# Fitting a nanobody to phosphomevalonate dehydratase

The surface this nanobody covers is a patch of helix and loop on phosphomevalonate dehydratase from unclassified Theionarchaea, where hydrophobic side chains lie beside polar and charged ones. The structures, and every effect on binding described here, are a computer model's predictions rather than measurements.

The target, possibly one domain of the enzyme: MKVEGKEVLVGKAEGIAVVTEQPVNFLAAYSRNLALPWKTGRISDNRHELYGEDLRTAILVMPCCSGSTGGGVFLLEAIRKGIAPRGIVTAEVDTLLVSGAVLAEMWLEERRLPPIVECPDILSCVSTGDWIKIERECIEICSSTGD

The starting nanobody: QVQLQESGGGLVAAGGSLRLSCAASGNIDNIVTEGWYRQAPGKERELVASINVLDITTYADSVKGRFTISRDNAKNTVYLAMASLKPEDTAVYYCAAMDVYNFGKDVFDPANWDYWGQGTQVTVSS

The two are predicted to dock like this:
């Protein structure tokens, strides 16, 4: 299955989908783990349903961001430290996510950046465990097989 | 949910030093700012120092240059090193923590702090 979205951060990635219908607060998700001397991709927001999930090898599928004005900076820092999701597909994008993406593209260009794509209908198309391939605006979804 | 345990208070002569510790336990993953307040007899509770997850610190003017806040993330402990102590520093010192959902709010307003310790007495004799 293929769907198209709007590029927020240009990139290419593939991985297992981790789907949430709960808005993600990137400040809450990464603030604790960014302060640690070791790297972990585990979501540290203990009020989020993905608490404890390590997303470093996952494509995060979410409805939107939530939280304070610092969320974009925390996502940028997670990308810089290599603990962010492999890619992100969001149903709705906000200015904080866009600002984090722009800063990542400007300041981290020698690194492979995780794609971020806006796709309003994505939550109706994907389940956790599906394989997702992101290439620019194109999102290819392969349902899990062999269950 | 969150418990804050202070230690290190006591009686000290003017010009002396103390180091307060605050160990956080429980469901602490959402804590993003920690700090110290104090309350002297007959006075309102006031901020002494704070430190957030970005290591940005804030100090009350009355303690700048004499007090230092620091954090050990591996031990979930915040410290207040107090030097050149004065009788005016005599107060109950409270550890406090701010949840991520209050991040960015004014640290000088005690209403913005979600968790409080029991307090430890610091008495500075002249």
């Amino acid at each position: 299955m293929k769907v198209e979205g709007k590029e927020v951060l240009v990139g290419k990635a593939e991985g297992i989908a981790v789907v949430t219908e709960q808005p993600v607060n990137f400040l809450a998700a990464y603030s604790r783990n960014l302060a640690l001397p070791w790297k972990t991709g585990r979501i540290s927001d203990n009020r989020h349903e993905l608490y404890g999930e390590d997303l470093r090898t996952a494509i995060l599928v979410m409805p939107c961001c939530s939280g304070s004005t610092g969320g974009g900076v925390f996502l940028l820092e997670a990308i810089r430290k290599g603990i962010a999701p492999r890619g992100i597909v969001t149903a709705e994008v906000d200015t904080l996510l866009v600002s984090g993406a722009v800063l990542a593209e400007m300041w981290l260009e020698e690194r492979r950046l995780p794609p971020i794509v806006e796709c309003p209908d994505i939550l109706s198309c994907v389940s956790t465990g599906d394989w997702i391939k992101i290439e620019r605006e194109c999102i290819e979804i392969c349902s899990s097989t062999g269950d | 949910q969150v418990q804050l345990q202070e230690s290190g208070g006591g009686l000290v002569a003017a010009g002396g030093s103390l180091r307060l510790s605050c160990a956080a336990s429980g469901n602490i993953d959402n804590i993003v700012t920690e700090g110290w307040y104090r309350q002297a007899p007959g006075k309102e509770r006031e901020l002494v120092a704070s430190i957030n997850v970005l290591d940005i610190t804030t100090y009350a003017d009355s303690v700048k240059g004499r007090f230092t806040i620091s954090r050990d993330n591996a031990k979930n402990t915040v410290y207040l090193a107090m030097a050149s102590l004065k009788p005016e520093d005599t107060a109950v010192y409270y550890c406090a923590a701010m949840d991520v959902y209050n991040f960015g709010k004014d640290v000088f307003d005690p209403a913005n702090w979600d968790y409080w310790g029991q307090g430890t007495q610091v008495t500075v004799s002249s």

Numbering runs sequentially along each chain, without an antibody scheme. Each step alters the current lead, the best design so far, and is judged against it. Substitutions always refer to the binder.

## Step 1: V53L and I56T

Q: What happens when CDR2 takes both V53L and I56T?

A: The pair is predicted to strengthen binding and becomes the current lead. Binder V53 lies against target S31 and F74, whereas leucine keeps only F74. Position 56 makes no lasting contact either way. Binder Y101 gains target A28, while binder N73 loses its hydrogen bond to the target's A35 backbone. This mixed exchange does not explain the gain.

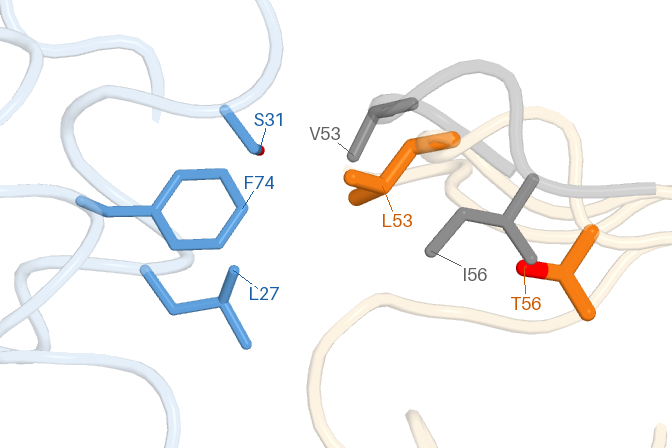
V53L and I56T near target L27, S31 and F74, with old side chains gray, new ones orange and target residues blue. In every panel, a dashed line is a polar contact in that particular model; the text goes by what most predictions agree on, which may be fewer bonds.

## Step 2: N27V and D29E

Q: How does CDR1 respond to N27V with D29E?

A: They are computed to be highly unfavorable, leaving no reliable pose. In the current lead, binder N27 hydrogen-bonds to target N46 and Y51, and binder D29 bonds to Y51 and forms a salt bridge with target R32. Valine's side chain cannot hydrogen-bond, and glutamate moves the charge outward. Either could be responsible.

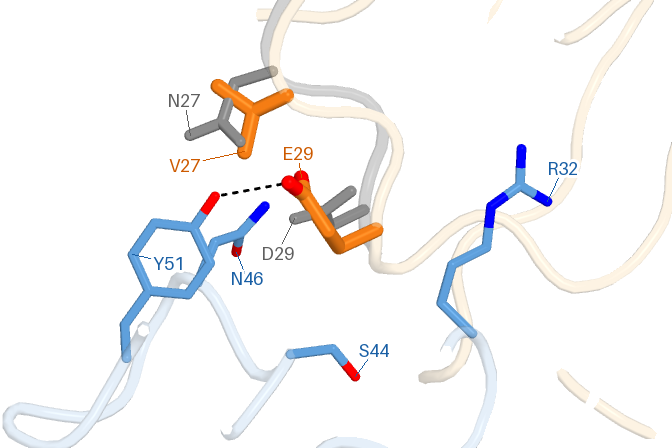
N27V and D29E near target R32, N46 and Y51.

## Step 3: E34M and L54F

Q: What about E34M in CDR1 with L54F in CDR2?

A: This combination is predicted to be helpful, and both substitutions are kept. Binder L54 only grazes target F74, but phenylalanine rests against F74 and S31, plausibly because its ring covers more surface. Position 34 stays off the target, although its contribution cannot be separated out.

Nearby, binder L53 shifts from target F74 to A35. The backbones of binder I28 and I31 gain hydrogen bonds to target R32, which loses its salt bridge with binder D29.

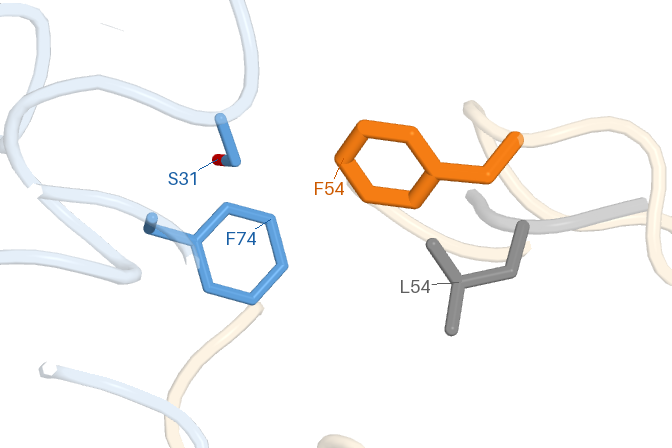
L54F beside target S31 and F74.

## Step 4: N30L

Q: What does N30L do in CDR1?

A: It is predicted to weaken binding greatly, and the pose becomes uncertain. Binder N30 hydrogen-bonds to target D45 and N46, including the N46 backbone. Leucine is similar in size but cannot make these bonds, so the amide probably anchors the binder to this loop.

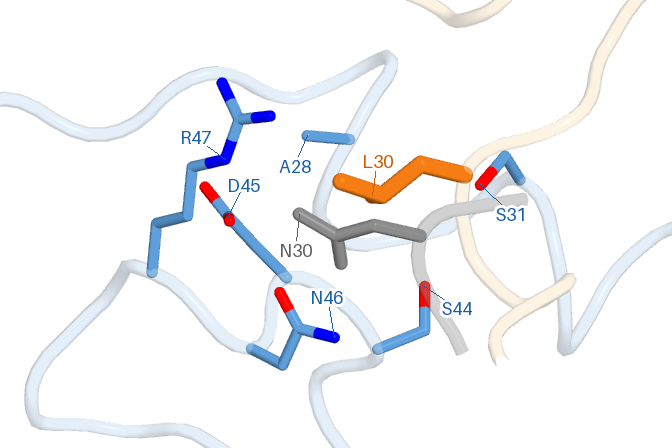
N30L beside target S44, D45 and N46.

## Step 5: D109N

Q: Does removing a CDR3 charge with D109N matter?

A: It is predicted to be harmless but no help, so the current lead stays. Neither side chain engages the target steadily. Elsewhere, binder D29 regains its salt bridge with target R32 and leaves S44, while binder I31 loses its backbone bond to R32, with no evident net effect.

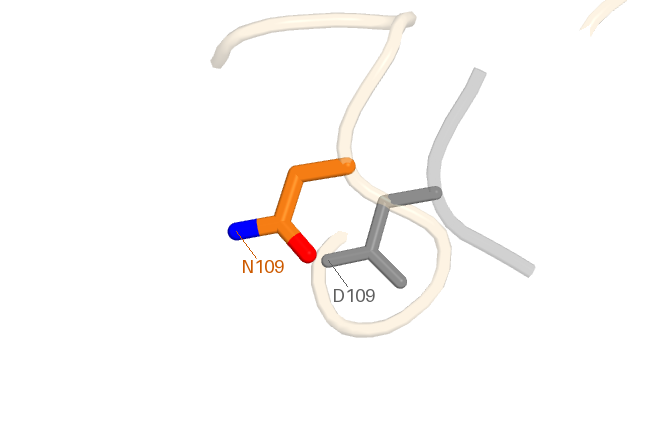
D109N, with no target residue close enough to draw.

## Step 6: L53I and Y101F

Q: How do L53I in CDR2 and Y101F in CDR3 fare?

A: Together they are computed to be very unfavorable, with no dependable pose. Binder L53 touches target A35, and isoleucine branches closer to the backbone. Binder Y101 lies against target A28, D45 and R47 and hydrogen-bonds to D45. Phenylalanine lacks the hydroxyl, a plausible cost, though the two effects are entangled.

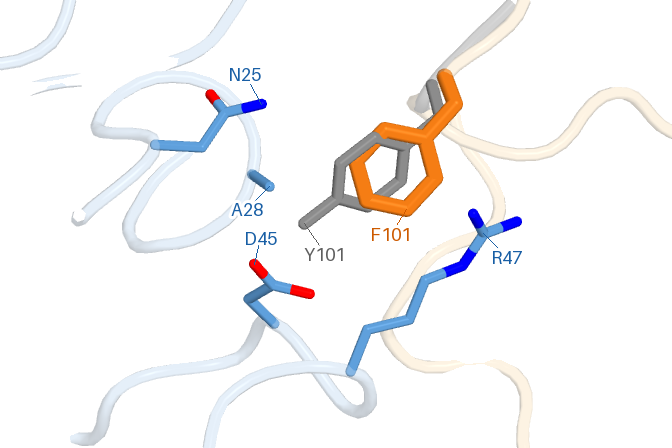
Y101F, overlaid on the earlier design's pose, near target A28, D45 and R47.

## Step 7: D29G

Q: What follows from D29G in CDR1?

A: A large weakening of binding is predicted, and the binder finds no convincing pose. Binder D29 touches target S44 and Y51 and hydrogen-bonds to Y51. Glycine removes the whole side chain and may also loosen the loop.

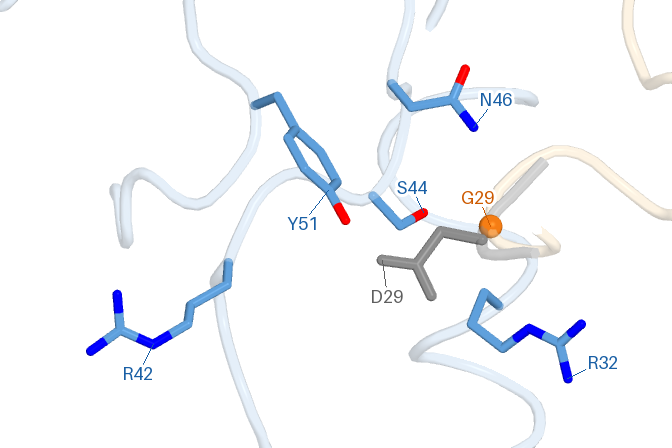
D29G near target R32, S44 and Y51.

## Step 8: N30H and Y101R

Q: What if CDR1 takes N30H and CDR3 takes Y101R?

A: The pair is predicted to be very harmful, leaving the pose unresolved. Binder N30 and Y101 both hydrogen-bond to target D45. Histidine changes the bonding geometry, and arginine could pair with D45 but brings positive charge near target R47. Either might disrupt the fit.

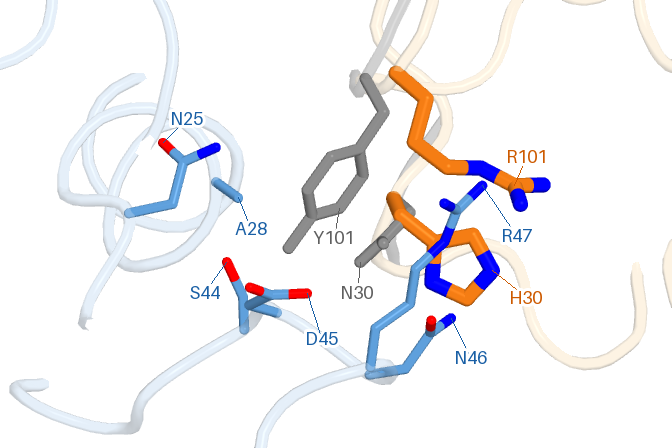
N30H and Y101R, overlaid on the earlier design's pose, near target D45, N46 and R47.

## Step 9: D29I

Q: And D29I in CDR1?

A: It is computed to be strongly unfavorable, without a trustworthy pose. Isoleucine offers bulk but cannot reproduce binder D29's hydrogen bond to target Y51. Taken with glycine, this suggests that the site needs aspartate's polar chemistry as well as its volume.

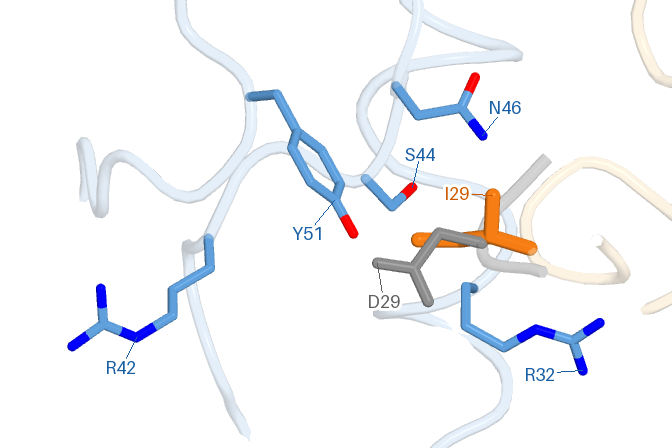
D29I near target R32, S44 and Y51.

## Step 10: V100I

Q: What does one extra carbon, V100I, do in CDR3?

A: It is predicted to weaken binding. Both side chains rest on target L27 and A28 in the helix, so the contacts do not explain the loss. Perhaps valine already fills the space.

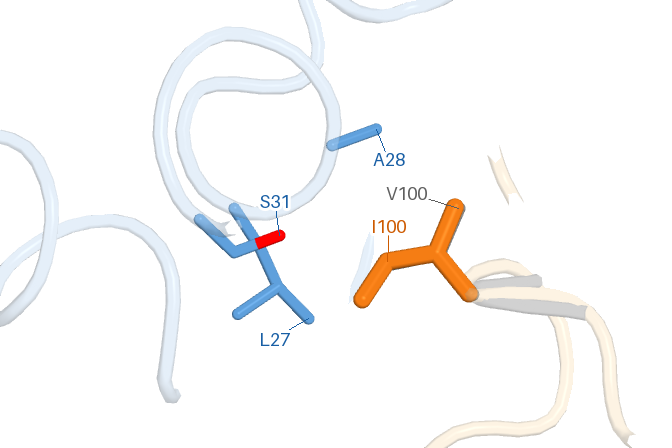
V100I beside target L27, A28 and S31.

## Step 11: V32Y

Q: How does V32Y in CDR1 turn out?

A: It is predicted to strengthen binding greatly, giving a new current lead. Binder V32 only brushes target S31, whereas tyrosine settles against it. Binder F54 gains target L34, and binder D29 leaves target S44 and restores its salt bridge with R32. The backbone bonds from binder I28 and I31 to R32 disappear. The large ring probably fills a gap and reseats its neighbors.

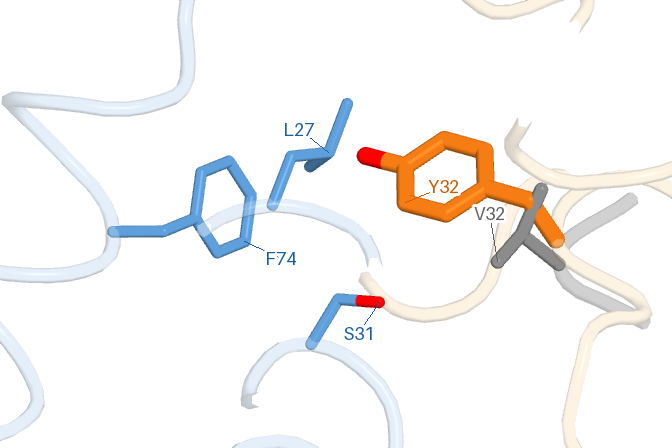
V32Y near target L27, S31 and F74.

## Step 12: Y32H

Q: What does a different ring, Y32H, do at this CDR1 position?

A: It is predicted to be harmful. Histidine makes only glancing contact with target S31, much as valine does. Its smaller, more polar ring seems unable to cover the helix as tyrosine can.

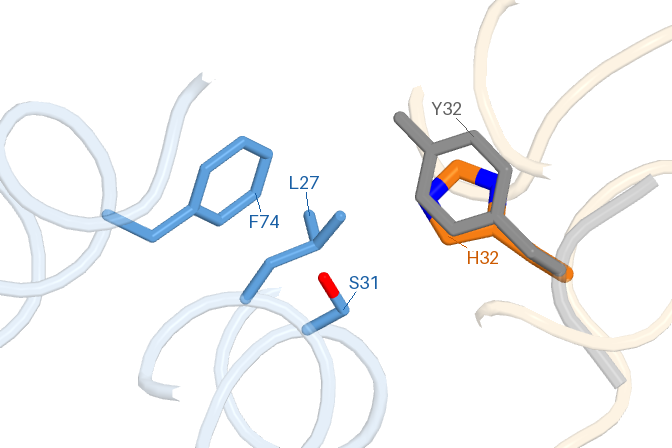
Y32H near target L27, S31 and F74.

## Step 13: N30G and Y32I

Q: What comes of N30G with Y32I in CDR1?

A: Binding is predicted to weaken sharply. Glycine loses binder N30's hydrogen bonds to target D45 and N46, and isoleucine merely skims target L27 and S31. Binder L53 moves from target S31 to R32, and binder N73 loses its bond to the target's A35 backbone. A new bond from binder N27 to target Y51 evidently cannot compensate.

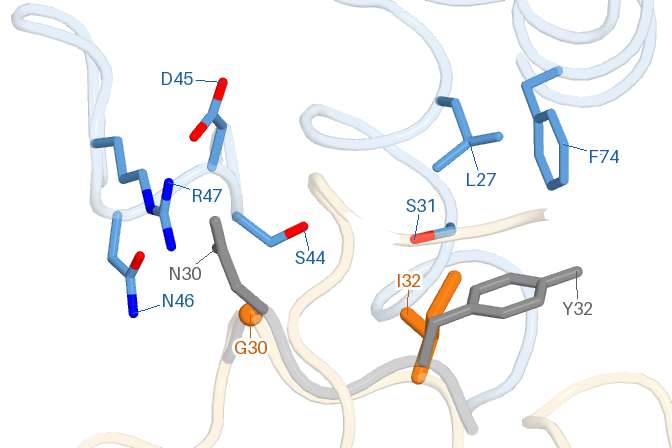
N30G and Y32I near target L27, S31, D45 and N46.

## Step 14: F54M and Y101D

Q: How about F54M in CDR2 with Y101D in CDR3?

A: The result is computed to be highly unfavorable, and no credible pose emerges. Binder F54 covers target S31, L34, A35 and F74, which flexible methionine may do less well. Aspartate at binder position 101 removes another ring and could repel target D45.

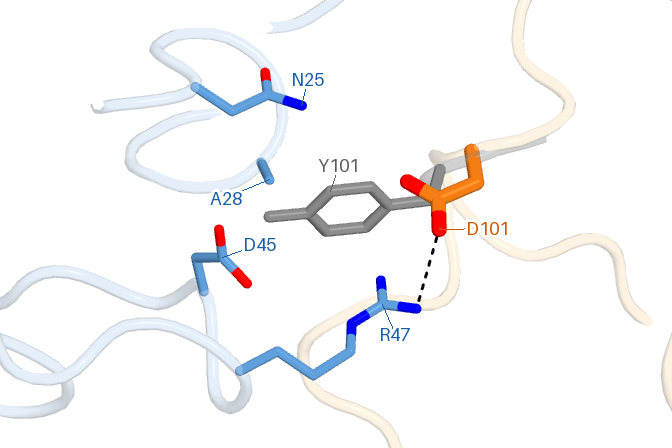
Y101D near target A28, D45 and R47.

## Step 15: L53I and F108Y

Q: What happens with L53I in CDR2 and F108Y in CDR3?

A: They are predicted to be harmful. Isoleucine keeps leucine's contacts with target S31 and A35, and position 108 has no stable contact before or after, so the cause is unclear. The pose survives, hinting that Y101F contributes to the larger loss in step 6, though the leads differ.

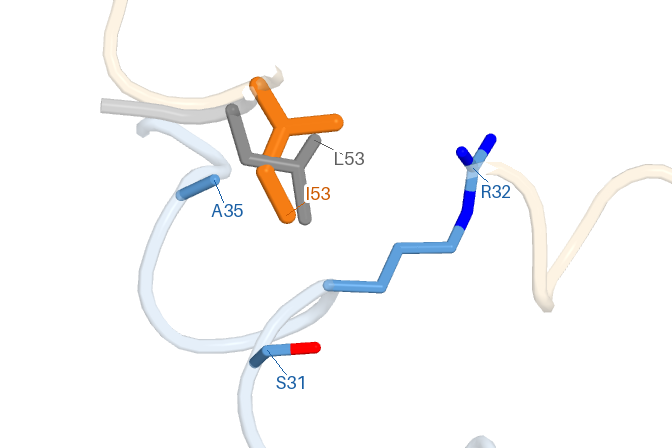
L53I beside target S31, R32 and A35.

## Step 16: D29N and Y101H

Q: What do D29N in CDR1 and Y101H in CDR3 achieve?

A: They are predicted to weaken binding severely. Asparagine keeps the hydrogen bond to target Y51 but loses the salt bridge with R32. Histidine still bonds to target D45 and touches R47, but no longer packs against A28 or D45. Preserving hydrogen bonds appears insufficient when charge and ring coverage go together.

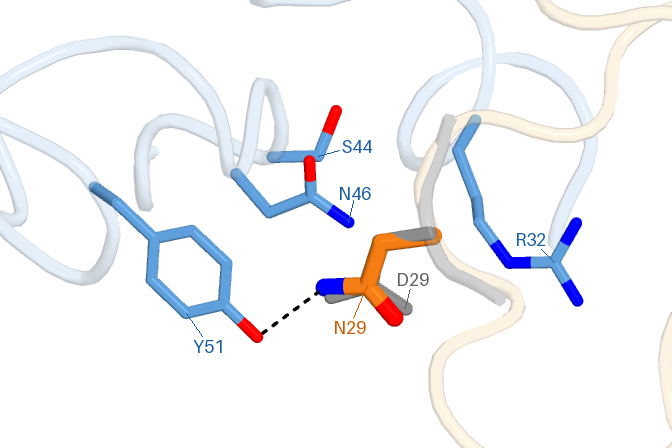
D29N near target R32, N46 and Y51.

## Step 17: N27R and F54I

Q: Where do N27R in CDR1 and F54I in CDR2 leave the design?

A: The pair is computed to be unfavorable. Arginine still meets target N46, now with hydrogen bonds involving backbone atoms. Isoleucine loses target S31, L34 and A35 and scarcely reaches F74. That lost coverage is the likelier cause, though it is not isolated.

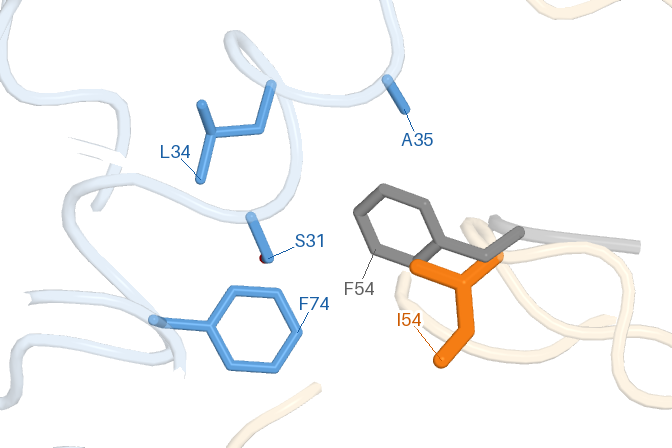
F54I near target S31, L34, A35 and F74.

## Step 18: Y32I and F54M

Q: What is the effect of Y32I in CDR1 with F54M in CDR2?

A: They are predicted to be very harmful. Isoleucine only grazes target S31, and methionine holds no lasting contact. Binder L53 slips from target S31 to R32, and the backbones of binder I28 and I31 bond to R32 again. These gains apparently cannot replace the rings.

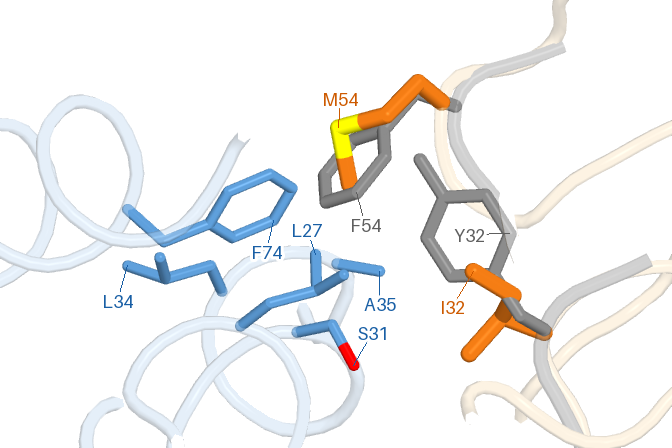
Y32I and F54M near target S31, L34, A35 and F74.

## The resulting design

The best design comes from step 11 and carries V32Y, E34M, V53L, L54F and I56T. It is predicted to bind far more strongly than the starting nanobody, with a confidently modelled interface.

Its sequence: QVQLQESGGGLVAAGGSLRLSCAASGNIDNIYTMGWYRQAPGKERELVASINLFDTTTYADSVKGRFTISRDNAKNTVYLAMASLKPEDTAVYYCAAMDVYNFGKDVFDPANWDYWGQGTQVTVSS

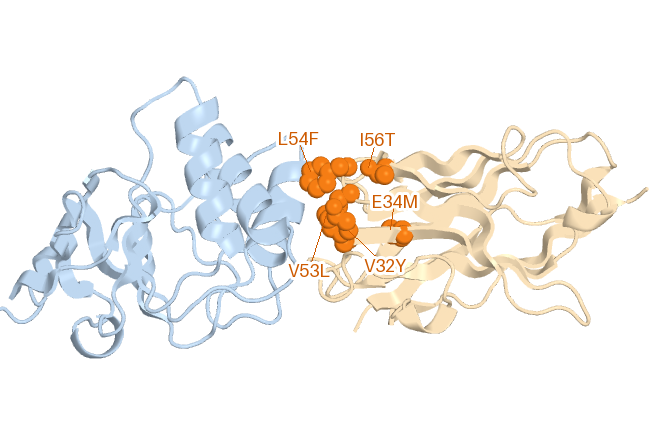
The final complex, with the target pale blue, the binder pale orange and side chains that differ from the start as orange spheres.

## What this target wants

Along the target's helical surface, the predictions favor large aromatic side chains: binder Y32 on target S31, and binder F54 across S31, L34, A35 and F74. Tyrosine has the clearer support, because it is tested alone. Smaller hydrophobic residues border them, with binder L53 on target S31 and A35, and binder V100 on L27 and A28.

At the polar edge, they favor binder D29 for target R32 and Y51, and binder N30 for target D45 and N46. Binder Y101 appears to suit target A28, D45 and R47, although it is only ever changed in pairs. Binder N27 adds a hydrogen bond to target N46. Further contacts, never varied here, include binder D99's salt bridge to target R47, binder F103 on target L27, and the framework's N73, A74 and N76 against target A35, W38 and R32, respectively.

The predictions argue against nonpolar side chains or glycine at binder positions 29 and 30, against smaller or nonaromatic replacements at 32 and 54, and against enlarging V100 to isoleucine. They favor broad rings on the helical surface, with the polar anchors left intact.